Biochemist: How does a nanobody grip a surface that mixes greasy side chains, charges and exposed backbone? That is the problem posed by this site on an ABM domain-containing protein from Gammaproteobacteria.

The target is: MSYQLLVEFNVKPEKLADFVEIMQGAKSAIAGAAGCNGVQVLVSEDQPNKIVLSEHWATKEQHEDYAEAMRASGAMDKMAEFLQELPVSETFLIR

The starting nanobody is: DVQLQASGGGSVQAGGSLRLSCVASQNISRMLAAGWYRQVPGSQRERVALIFRTSASYAGSVEGRFTISRDNAKNSIYLQMNNLKPEDSAVYYCRASYDRNYWGQGTQVTVSS

Structural biologist: The site spans helices, a loop and a strand. Structures and outcomes alike are computed predictions, with no binding measurements behind them. Numbering runs sequentially along each chain, not by an antibody scheme.

Biochemist: Take F52M+A56P+S97Y. Binder F52 lies against target M76, M79, A80, L83 and P87, A56 grazes A80, and S97 contacts L86 and hydrogen-bonds to P87's backbone. Does this variant retain, exceed or fall short of the starting binding?

Structural biologist: It is predicted to fall short, with no reliable pose. Losing the aromatic ring may matter, but the edits cannot be separated. The start remains the parent sequence.

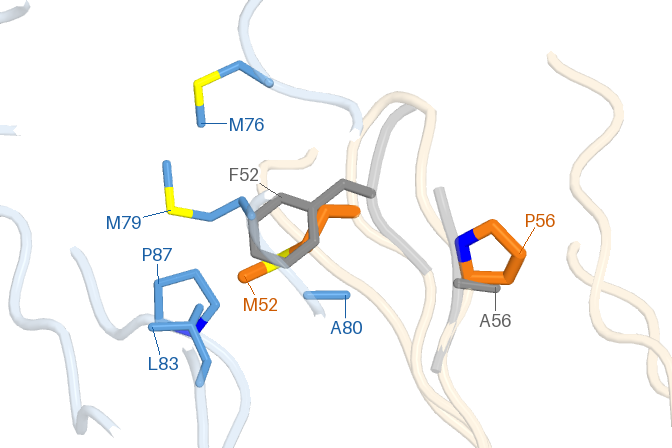
F52M and A56P overlaid on the parent pose near target M76, M79, A80, L83 and P87, with old side chains gray, new ones orange and target residues blue. The close-ups each come from a single predicted structure, whose polar contacts are dashed; the text goes by what most predictions agree on, which may be fewer bonds.

Biochemist: In CDR3, A96 just brushes target L86. Would A96F help or hurt?

Structural biologist: Help, in the model, so it becomes the parent sequence. F96 still hardly reaches L86, suggesting an indirect effect. Several hydrogen bonds shift, and binder R100 gains a salt bridge to target E8.

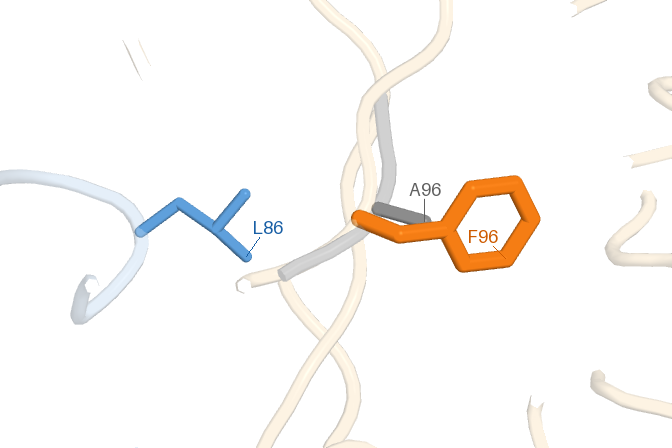
A96F beside target L86.

Biochemist: Does G35I+S97Y+R100K impair binding? Binder G35 and S97 skim target L86, S97 also skims P87, and R100 pairs with E8 and rests on V88, near the like-charged K50.

Structural biologist: Yes, predicted binding is severely impaired. No dependable pose emerges, and no single edit can be blamed.

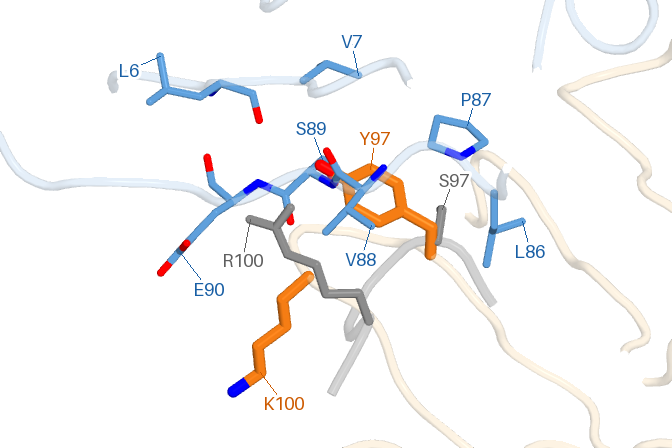
S97Y and R100K overlaid on the parent pose near target L6, V7 and L86 through E90.

Biochemist: Does S97L alone, replacing that light contact with target L86 and P87, strengthen or weaken the complex?

Structural biologist: It greatly weakens the modelled complex. The binder cannot be placed with confidence, so contacts offer no explanation.

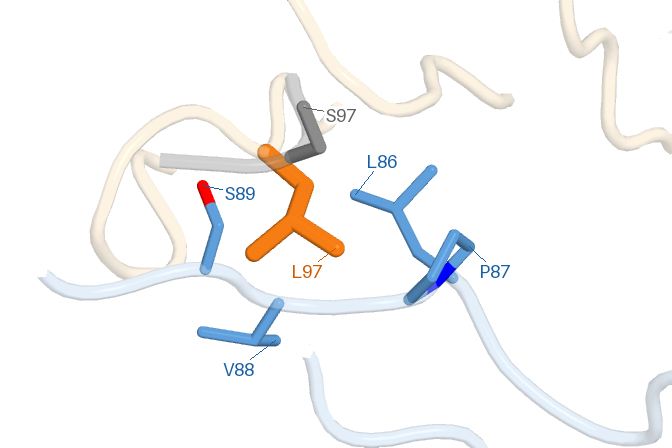
S97L overlaid on the parent pose near target L86 through S89.

Biochemist: Binder F96, S97 and Y98 only graze the target stretch from L86 to S89. After F96A+S97L+Y98F, how well does it bind?

Structural biologist: Better, by prediction, and this becomes the parent sequence, with alanine restored at 96. L97 packs against target P87, binder N101 gains a hydrogen bond to that proline's backbone, and F98 makes no lasting contact. Leucine's effect evidently depends on its neighbours, perhaps through the loop's shape.

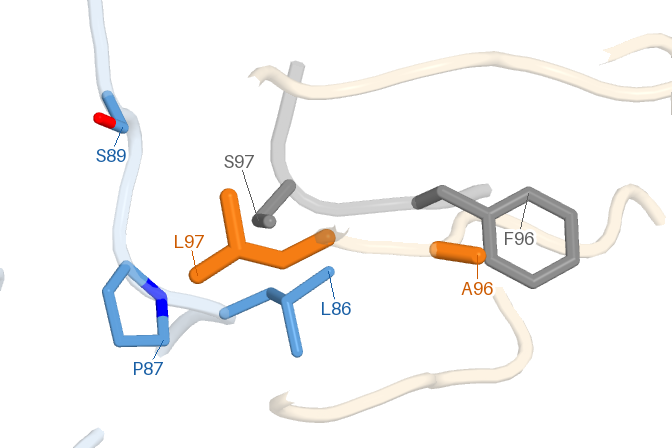
S97L and F96A beside target L86, P87 and S89.

Biochemist: In CDR2, S55 sits against target D77 with a backbone hydrogen bond. Would one anticipate weaker binding from S55L?

Structural biologist: Yes, much weaker binding is predicted. Leucine touches target D77 and A80, but the hydrogen bond disappears. This close approach probably needs a small, polar residue.

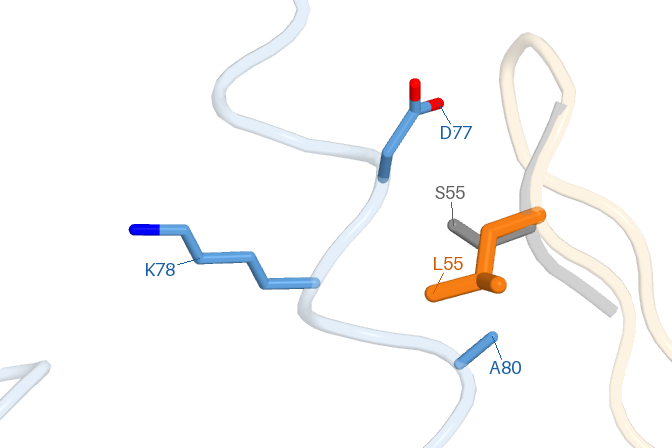
S55L beside target D77, K78 and A80.

Biochemist: Binder T54 hydrogen-bonds to target D77 through both backbone and side chain. Does T54H match, exceed or fall short of the parent sequence?

Structural biologist: Its computed binding falls short. Histidine keeps both bonds, while binder R53 loses its salt bridge to D77. The larger ring may disturb the loop, though the contacts do not settle the cause.

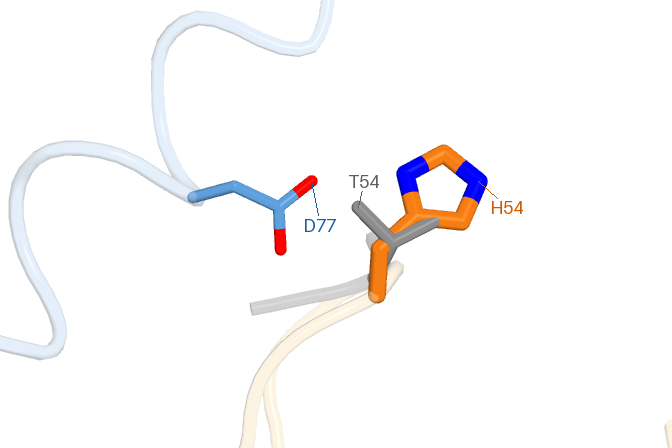
T54H beside target D77.

Biochemist: Binder R53 has that salt bridge and a backbone hydrogen bond to target D77. Would R53N help or hurt?

Structural biologist: Neither, really, in the prediction, so the parent sequence stays. Asparagine keeps the backbone bond and rests against D77, while binder D99 gains a backbone bond to target S89. The charge pair appears dispensable.

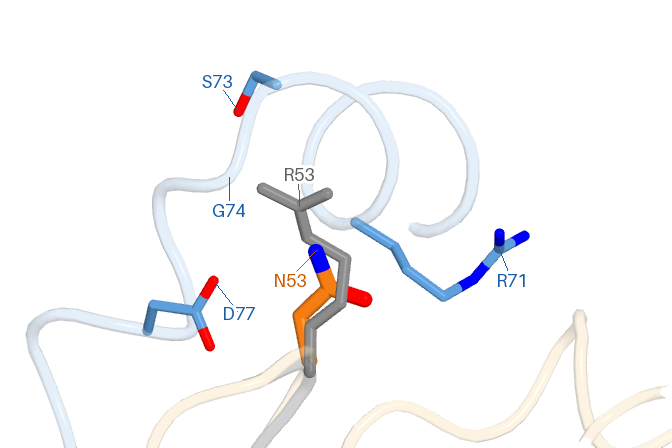
R53N beside target R71, S73, G74 and D77.

Biochemist: Does T54S, trimming the threonine bonded to target D77, impair binding?

Structural biologist: No, predicted binding is left intact, though the edit is not kept. Serine bonds to D77's backbone, so a small hydroxyl-bearing residue seems sufficient.

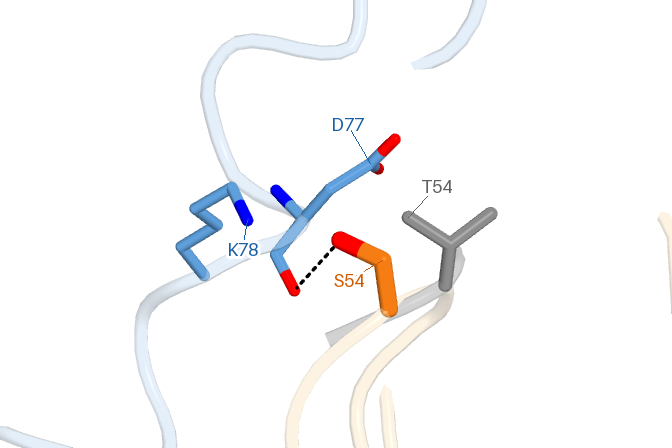
T54S beside target D77 and K78.

Biochemist: Binder L50 leans on target E85 and L86. Does L50K strengthen or weaken the complex?

Structural biologist: It weakens it sharply in the model, leaving no trustworthy pose. Although E85 offers an opposite charge, stripping water from lysine beside L86 probably costs more than pairing could repay.

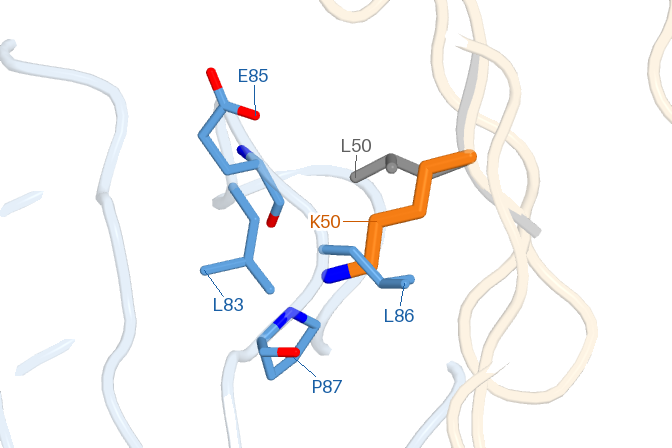
L50K overlaid on the parent pose near target L83, E85, L86 and P87.

Biochemist: And how well does it bind after L50F, at the same contact with target E85 and L86?

Structural biologist: Better than before, the model suggests, and F50 joins the parent sequence. The ring keeps both contacts and adds target A80, L83 and Q84. A broader nonpolar face probably covers this loop more fully.

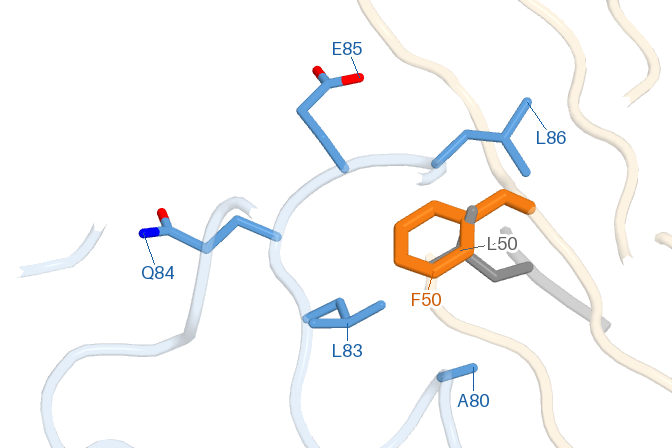
L50F beside target A80 and L83 through L86.

Biochemist: Binder F52 now touches target D77, M79, A80, L83 and P87. Would one expect F52L to bind less well?

Structural biologist: Yes, far weaker binding is expected. Leucine keeps only M79, A80 and P87, and binder T54 loses its backbone bond to target D77. The ring seems both to fill this patch and to brace CDR2, so hydrophobicity alone may not suffice.

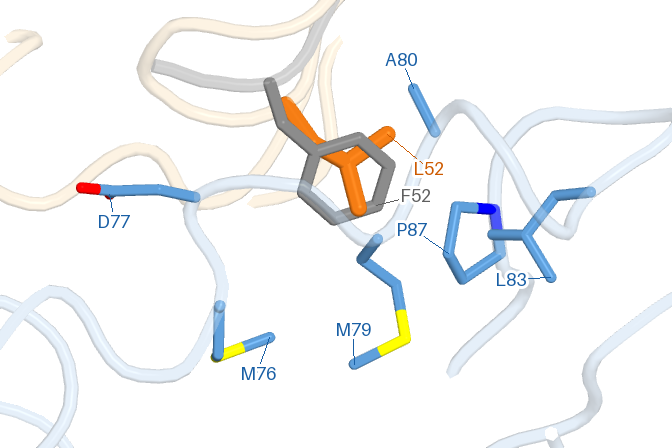
F52L beside target M76, D77, M79, A80, L83 and P87.

Biochemist: Does M31E+S57Y+N101L impair binding? Binder M31 has no stable contact, S57 brushes target K12, A80 and L83, and N101 rests on target V88 while bonding to the backbone of P87 and S89.

Structural biologist: Yes, modelled binding suffers badly, and no convincing pose remains. Leucine's side chain cannot make asparagine's hydrogen bonds, a plausible cause, but either other edit could contribute.

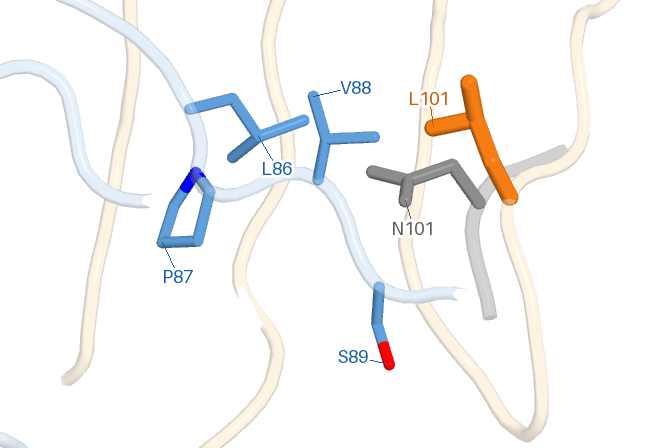
N101L overlaid on the parent pose near target L86 through S89.

Biochemist: In CDR1, A34 scarcely meets target L86. Does A34M strengthen or weaken the complex?

Structural biologist: It is predicted to weaken it greatly. Methionine adds no contact, and binder D99 loses its backbone bond to target S89. The extra bulk may displace CDR3 from within the nanobody.

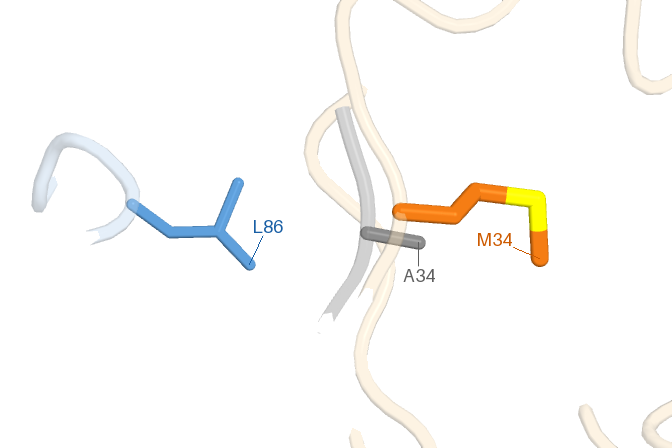
A34M beside target L86.

Biochemist: Binder L32 rests on target M76. After L32W, how well does it bind?

Structural biologist: Better, according to the prediction, and W32 is carried forward. Tryptophan keeps M76 and also reaches target A67, M70 and R71. Its large ring probably spans helical surface that leucine cannot cover at once.

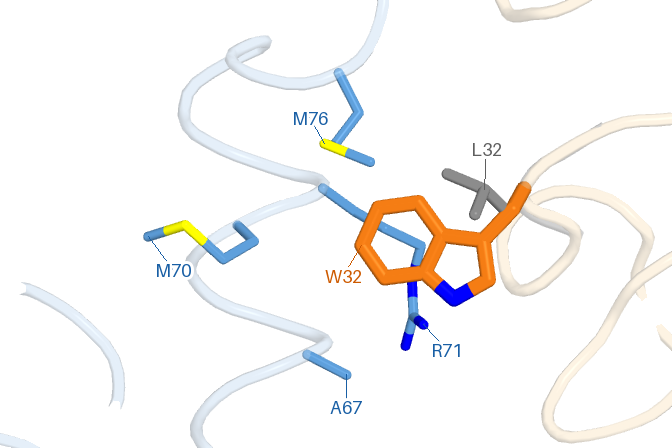
L32W beside target A67, M70, R71 and M76.

Biochemist: Binder F50 covers target A80 and L83 through L86. Would one anticipate weaker binding from F50Y?

Structural biologist: Yes, predicted binding is far weaker. Yet tyrosine keeps the packing and adds hydrogen bonds to the backbone of target A80 and L83, while binder S55 loses one to target M79. Those contacts hardly explain so large a drop, though burying the hydroxyl may cost more than its bonds return.

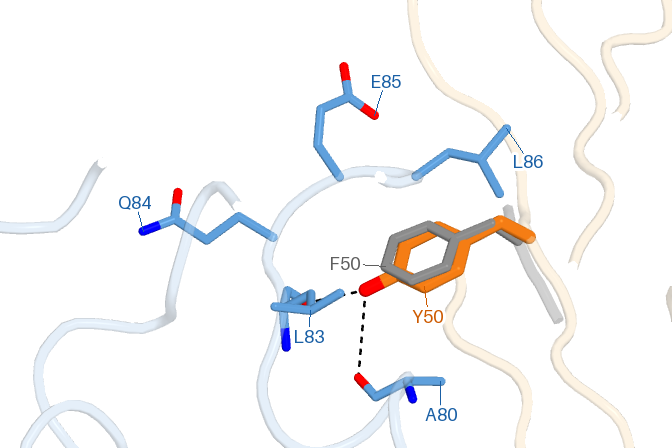
F50Y beside target A80 and L83 through L86.

Biochemist: Which design comes out best overall?

Structural biologist: The one carrying L32W+L50F+S97L+Y98F, which has a confidently modelled interface and is predicted to bind far better than the start.

Its sequence is: DVQLQASGGGSVQAGGSLRLSCVASQNISRMWAAGWYRQVPGSQRERVAFIFRTSASYAGSVEGRFTISRDNAKNSIYLQMNNLKPEDSAVYYCRALFDRNYWGQGTQVTVSS

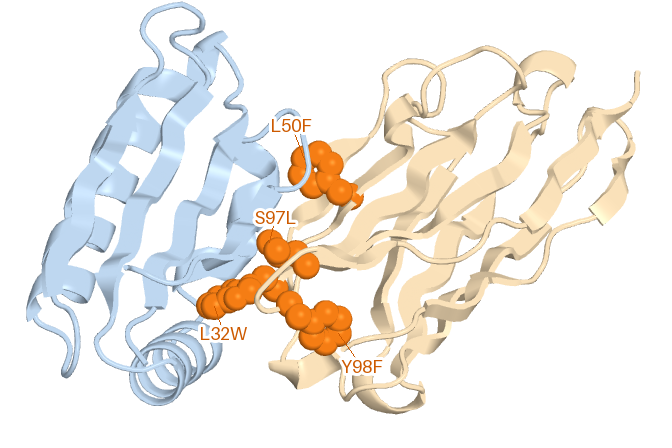
The final complex, with the target pale blue, the binder pale orange and side chains that differ from the start as orange spheres.

Biochemist: So what does this target want from a binder?

Structural biologist: The predictions favor broad aromatic packing: binder W32 on the helical surface around target M70 and M76, F50 along the loop from L83 to L86, and F52 over M79, A80, L83 and P87. They also favor small polar residues at binder 54 and 55, against the target backbone around D77, while 53 accepts arginine or asparagine.

In CDR3, L97 suits target P87 when flanked by binder A96 and F98, and D99 and N101 supply hydrogen bonds around target S89. Framework Y37 and R47 engage target E85, though no variant tests them.

The predictions disfavor extra bulk at binder 34, 54 and 55, leucine in place of the ring at 52, and a positive charge or ring hydroxyl at 50, even with a polar partner within reach.